# A nanobody against a Robinsoniella GNAT family acetyltransferase

The starting design was a 123-residue nanobody whose CDR2 and CDR3 loops lay against a patch made mostly of strands on its target, a GNAT family acetyltransferase from Robinsoniella. Every structure and outcome here was computed, and none was measured in a laboratory.

Target sequence: MIDKKDIVNLNFLKKEACTGSYQGMRYKIELVGKVLIVSIWAGPYCSDVTPDEKKQFKEFEASDQSLDQVVDWLNEEYKNQEETWKQVTY

Starting nanobody: EVQLLESGGGEVQPGGSLRLSCAASGFTIRNNAMSWYRQAPGKQREWVSTIWSIGVPDYAESVKGRFTISRDNAKNTLYLQMSSLRAEDTAVYYCAKSKSYYGLRYSTDPAYWGQGTLVTVKP

Numbering runs sequentially along each chain rather than by an antibody scheme, and residues belong to the nanobody unless marked as the target's.

In CDR2, Trp52 rested on target Val32, Val35, Ile37 and Glu59. Ser53 and Ile54 hydrogen-bonded to that glutamate, while Val56 lay against target Lys34, Val35 and Glu61. In CDR3, Ser100 hydrogen-bonded to target Asp52, Tyr101 covered target Ile37, Phe57 and Glu59, and Tyr102 and Arg105 met target Glu30 and Val32, respectively.

## CDR3 and the surface around target Val32

In trial 1, L104P was predicted to strengthen binding and became the running best. Neither residue held a steady target contact, but Tyr102 gained packing against target Val32 and Ile37, and Tyr106 reached the same valine. Tyr101 lost its hydrogen bond to target Glu59. Proline restricts the backbone, so it may have favored a loop shape that presented Tyr102 and Tyr106 well.

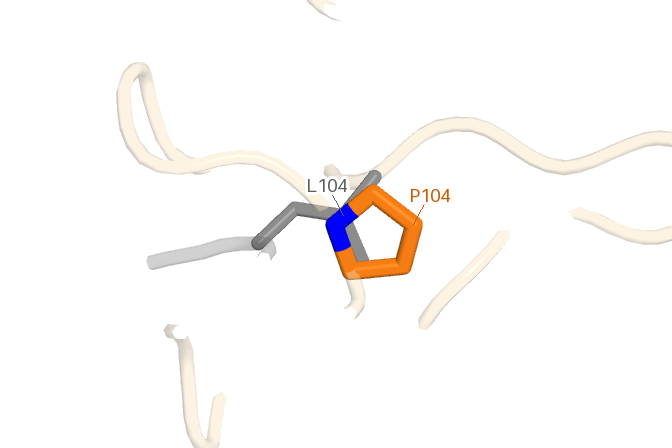
L104P, with the old side chain gray and the new one orange; target residues, blue in close-ups, are too distant to appear. In every panel, a dashed line is a polar contact in that particular model; the description keeps to bonds found in a majority of the models.

Trial 2, Y102F, was predicted to diminish binding and was dropped. Tyr102 had hydrogen-bonded to target Glu30 and nestled against target Val32, Ile37 and Phe57. Phenylalanine, which lacks the hydroxyl, only grazed the surface, suggesting that the hydrogen bond helped hold the ring on this hydrophobic patch.

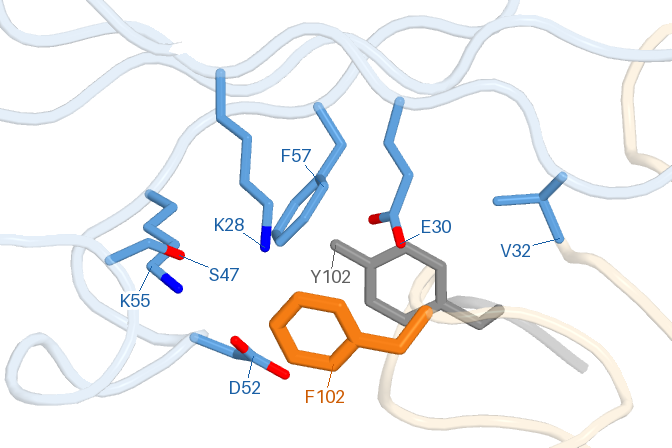
Y102F among target residues including Glu30, Val32, Asp52 and Phe57.

With T108L, trial 3 gave a design less likely to bind, by the model, so threonine stayed. Thr108 had no lasting target contact, and the variant could not be placed reliably, leaving the loss unexplained.

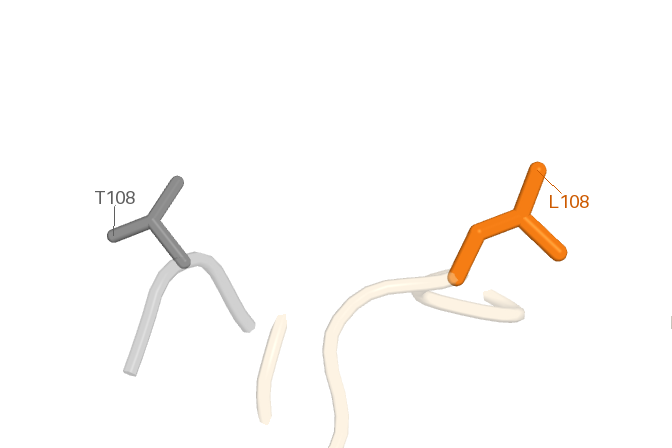
T108L, overlaid on the earlier pose, with no target residue close enough to draw.

Y106Q, in trial 4, was predicted to be harmful and was set aside. Tyr106 had lain across target Val32 and Gly33, whereas glutamine found no steady partner. Glycine leaves its backbone accessible, which probably suited a broad ring better than a flexible amide.

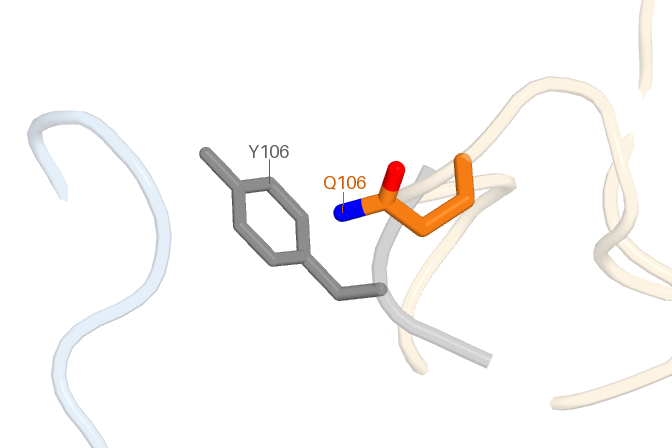
Y106Q, with the old binder overlaid on the new pose and no target residue in range.

## The target's Gly33–Lys34 loop and nearby strands

Trial 5 combined D58E/Y102R, a pair predicted to weaken binding and not kept. Glu58 added contact with target Gly33 and a hydrogen bond to the backbone of target Lys34. Arg102, however, retained none of tyrosine's contacts, and Tyr106 slipped off target Val32.

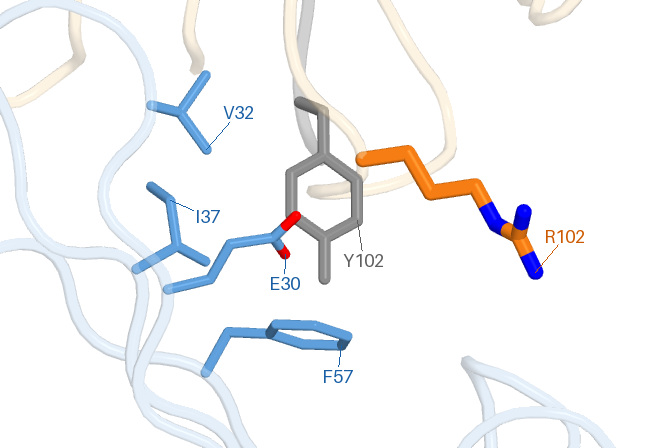
Y102R beside target Glu30, Val32, Ile37 and Phe57.

Trial 6 made D58E alone, which was predicted to boost binding and joined the running best. Aspartate had only leaned on target Lys34. Glutamate carries the same charge one methylene farther out, apparently enough to reach target Gly33 and hydrogen-bond to the lysine's backbone. This also implicated Y102R in the previous loss.

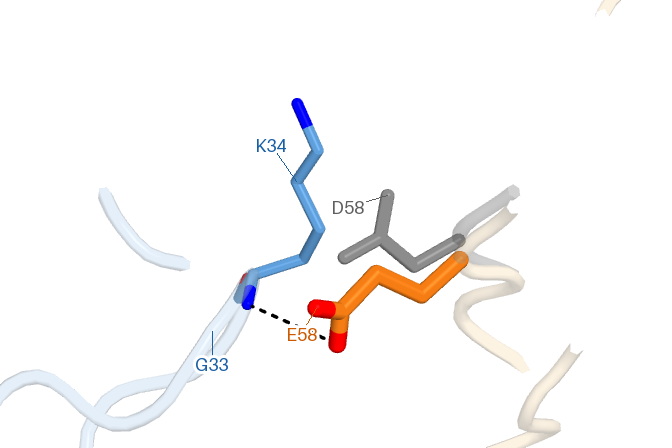
D58E beside target Gly33 and Lys34.

## The strand face around target Phe57 and Glu59

In trial 7, Y101V was predicted to be strongly deleterious and was discarded. Tyr101 had spanned target Ile37, Phe57 and Glu59, and with valine the binder's placement became uncertain. In this sequence background, the shorter side chain may have left too little support.

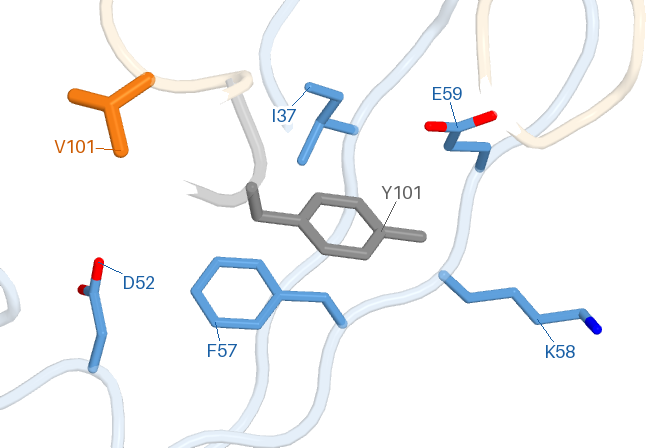
Y101V, overlaid on the earlier pose, near target Ile37, Phe57 and Glu59.

The A33P change of trial 8, in CDR1, was predicted to weaken binding, leaving the running best unchanged. Alanine had made no steady contact, and proline merely brushed target Glu59. Meanwhile Tyr102 lost target Val32 and Tyr106 lost target Gly33, suggesting an indirect disturbance of CDR3.

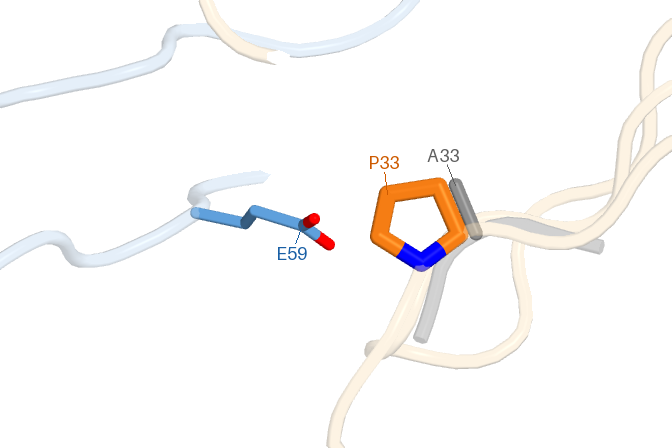
A33P near target Glu59.

Trial 9, A33P/Y101F, was predicted to be beneficial, and both changes were carried forward. Pro33 again just skimmed target Glu59, while Phe101 kept tyrosine's packing partners and added target Lys58. Since A33P alone had fared worse, removing the hydroxyl evidently helped in the proline's presence, perhaps by letting the ring settle farther along the strand.

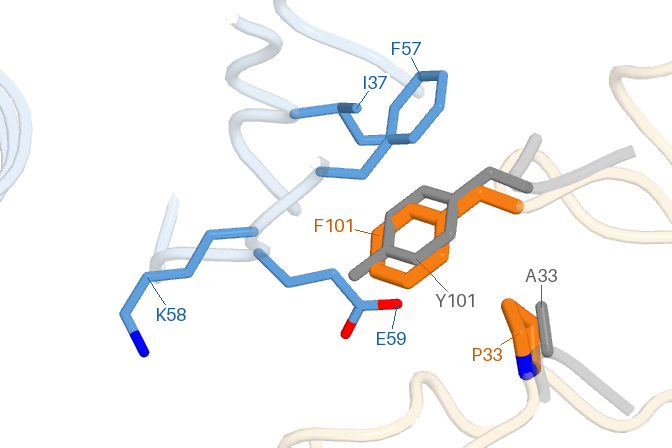
A33P/Y101F with target Ile37, Phe57, Lys58 and Glu59.

S100T/F101V made the design in trial 10 far less likely to bind, by the model, and was rejected. Thr100 touched target Asp52, which serine no longer held, but Val101 lost all of the ring's contacts. Tyr102 also moved from target Glu30 and Val32 to target Glu59. The damage could not be assigned to either change alone.

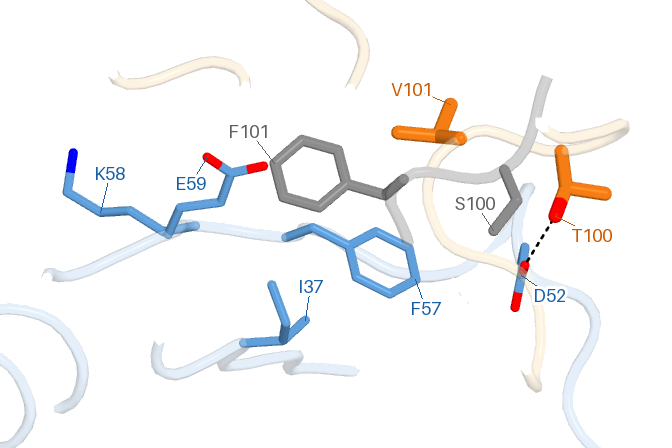
S100T/F101V near target Ile37, Asp52, Phe57 and Glu59.

## The aromatic side chains over target Val32 and Ile37

Trial 11, Y106F, was predicted to diminish binding sharply, so tyrosine remained. Phenylalanine lost the hold on target Val32 and Gly33, and Tyr102 came away from target Glu30 and Val32. A ring alone thus seemed insufficient, although Tyr106 had shown no hydrogen bond to the target that would explain its hydroxyl's importance.

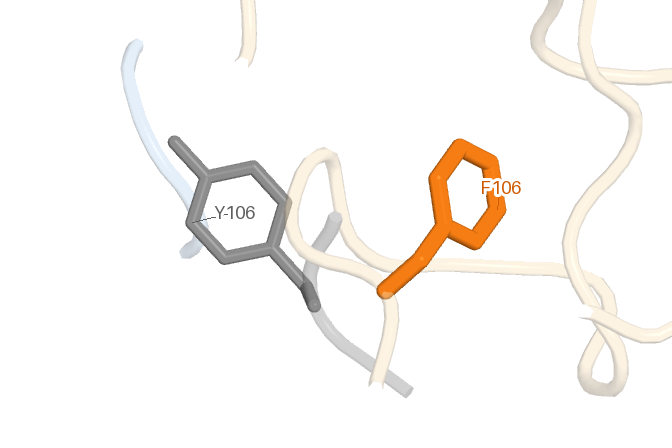
Y106F, with the old binder overlaid on the new pose and no target residue near enough to show.

Y102R by itself, in trial 12, was predicted to be deleterious and was not adopted. Of tyrosine's partners, arginine kept only target Phe57. It formed a salt bridge with target Asp52 but approached the positively charged target Lys28. The ion pair apparently could not repay the lost contacts and possible repulsion.

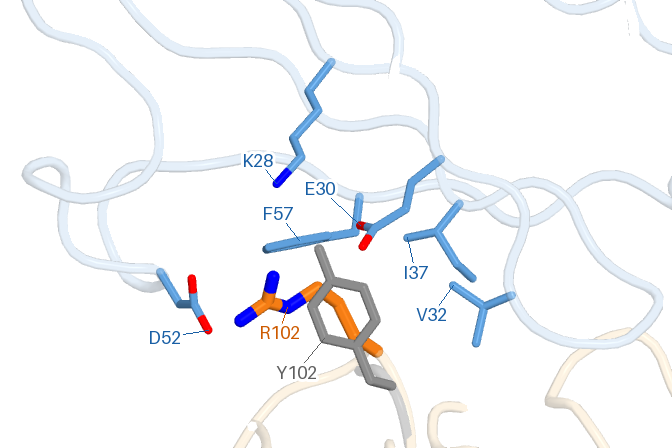
Y102R among target residues including Lys28, Glu30, Asp52 and Phe57.

In trial 13, I29F/F101V was predicted to be helpful and became the running best. Position 29 had no steady target contact before or after, and Val101 retained only target Phe57. Val56 picked up target Glu61, while Ile54 and Tyr102 shed some packing. These contacts did not explain the gain. Phe29 may have altered how the loops sat, making valine acceptable, but I29F was never tried alone.

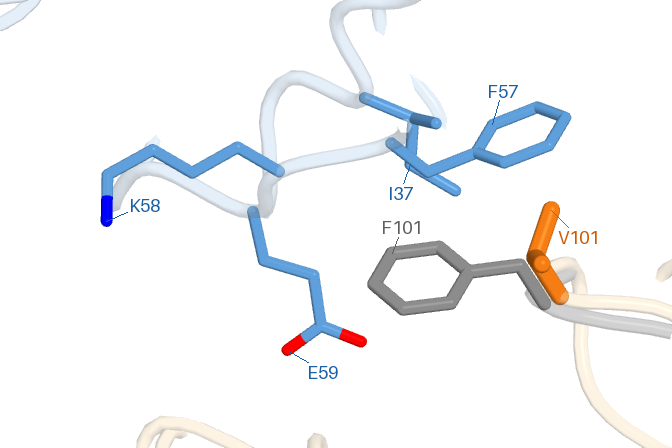
F101V with target Ile37, Phe57, Lys58 and Glu59.

Trial 14 introduced W52T, which was predicted to weaken binding greatly and was dropped. Tryptophan had bridged target Val32, Val35, Ile37 and Glu59, whereas the variant had no dependable placement. A small polar side chain probably could not cover this mostly hydrophobic patch.

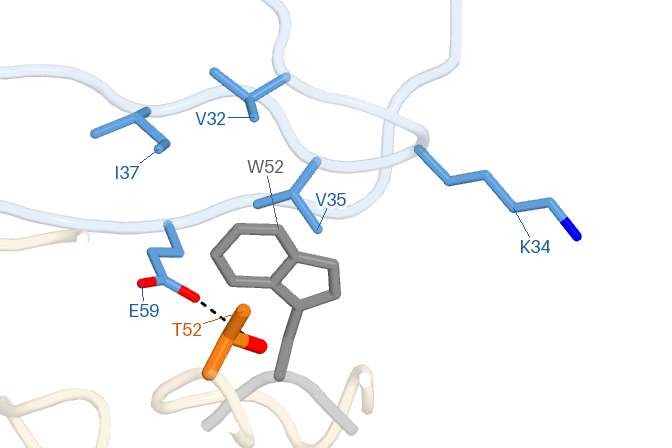
W52T with target Val32, Lys34, Val35, Ile37 and Glu59.

Y102R returned in trial 15 and was predicted to be very harmful, so Tyr102 stayed. The hydrogen bond to target Glu30 and the packing against target Val32 and Ile37 disappeared. Arginine again sat near target Lys28, now without a salt bridge, which may explain the larger penalty.

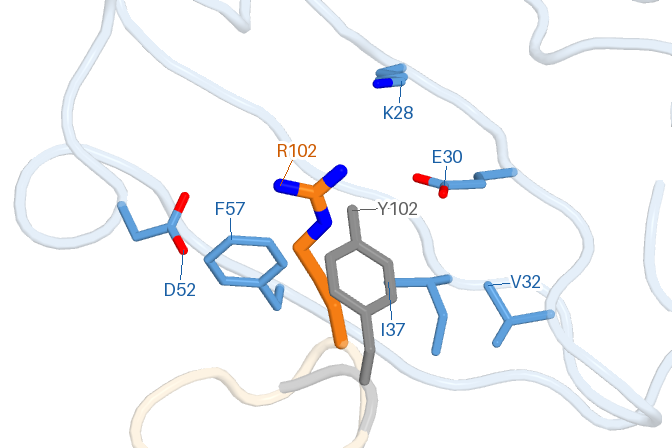
Y102R near target Lys28, Glu30, Val32 and Ile37.

## CDR2 and its neighbors, from target Lys34 to Glu59

Trial 16, E58D/V101Y, left the design much less likely to bind, by the model, and neither change was kept. Asp58 formed a salt bridge with target Lys34 but gave up the backbone hydrogen bond and the contact with target Gly33. Tyr101 kept target Phe57 and added target Glu59. Shortening residue 58 was a plausible cause, given trial 6, though tyrosine might also have fitted this background poorly.

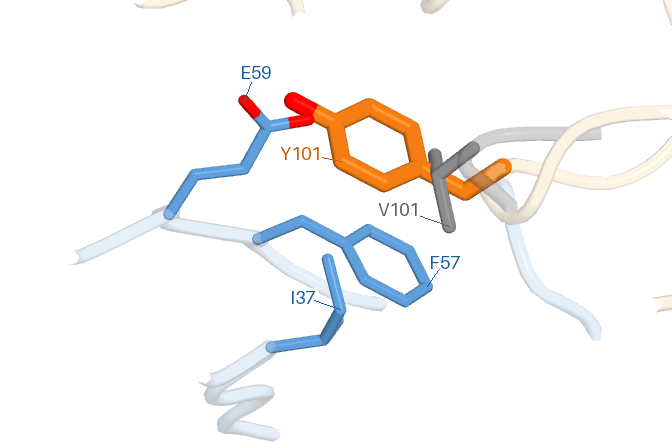
V101Y with target Ile37, Phe57 and Glu59.

The Y102W/Y106L pair in trial 17 was predicted to diminish binding severely and was discarded. Trp102 traded all of tyrosine's contacts for target Phe57, which Val101 lost. Leu106 left target Val32 and scarcely reached target Gly33. Hydrophobic bulk seemed a poor substitute for the two tyrosines, although their separate contributions were unresolved.

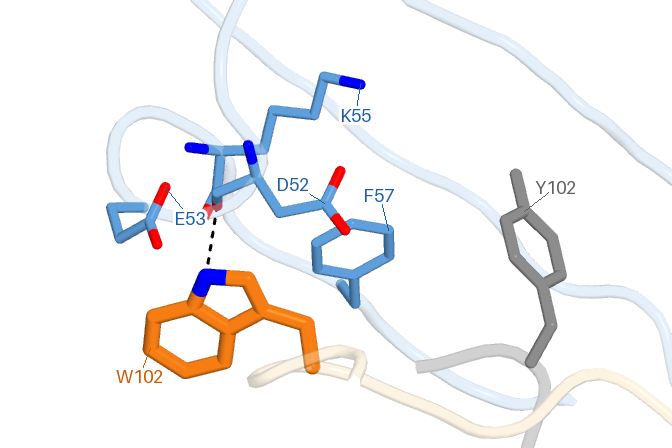
Y102W, with the old binder overlaid on the new pose, near target Asp52, Glu53, Lys55 and Phe57.

In trial 18, P33R/E58Y was predicted to be highly deleterious, and the running best stood. Pro33 had lightly touched target Glu59, and Glu58 had gripped the target's Gly33–Lys34 loop. Either larger replacement might have crowded the interface, but the variant's position was too uncertain to tell.

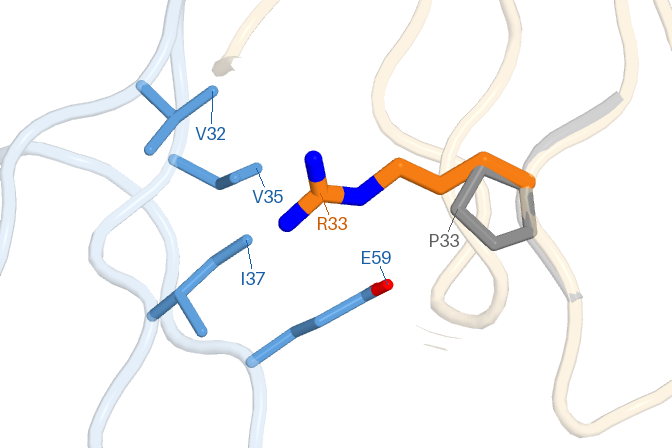
P33R, overlaid on the earlier pose, near target Val32, Val35, Ile37 and Glu59.

S53Y, in trial 19, was predicted to weaken binding and was not retained. The backbone hydrogen bond to target Glu59 survived, but serine's additional hydrogen bond was lost. Tyrosine probably carried its hydroxyl too far out to replace it.

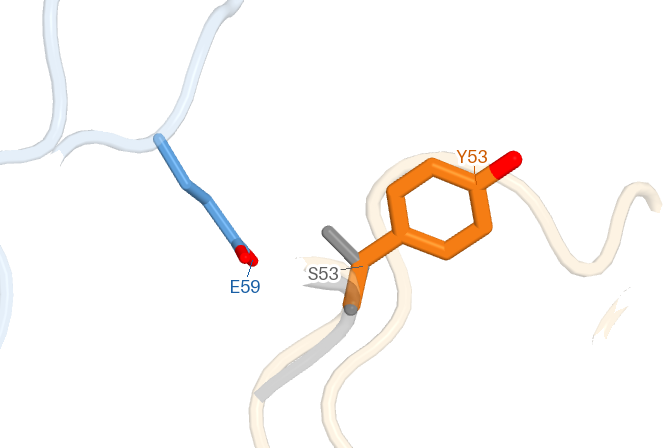
S53Y beside target Glu59.

## The interface as a whole

The overall best design came from trial 13 and carried I29F/A33P/D58E/Y101V/L104P. It was predicted to bind far better than the start, with a confidently modelled interface.

Final nanobody: EVQLLESGGGEVQPGGSLRLSCAASGFTFRNNPMSWYRQAPGKQREWVSTIWSIGVPEYAESVKGRFTISRDNAKNTLYLQMSSLRAEDTAVYYCAKSKSVYGPRYSTDPAYWGQGTLVTVKP

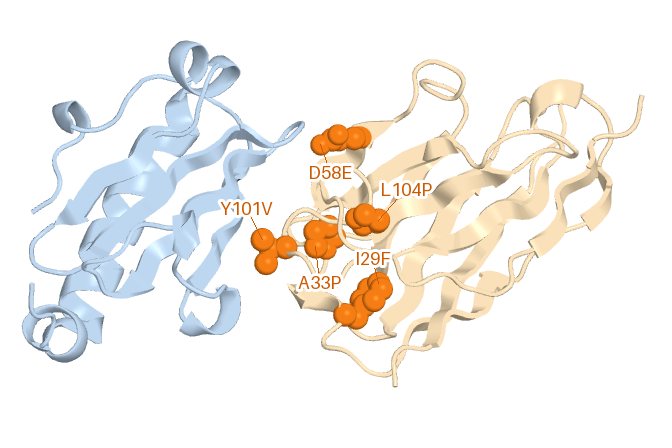
The final complex, with the target pale blue, the binder pale orange and side chains that differ from the start as orange spheres.

In CDR2, the predictions favored a large aromatic, Trp52, over target Val32, Val35 and Ile37, with hydrophobic Ile54 and Val56 alongside. They also favored a small hydrogen-bond donor, Ser53, at target Glu59, and the reach of Glu58 to the backbone of target Lys34.

In CDR3, they favored Tyr102 for combining packing with a hydrogen bond to target Glu30, Tyr106 over target Val32 and Gly33, and proline between them at 104. Positions 33 and 101 depended on context: Pro33 was favored only when introduced with Phe101, and Val101 only with Phe29.

By the model, the changes to avoid were shrinking Trp52, enlarging Ser53, shortening Glu58, putting leucine at 108, placing a positive charge at 102 near target Lys28, and replacing Tyr102 or Tyr106, even with phenylalanine.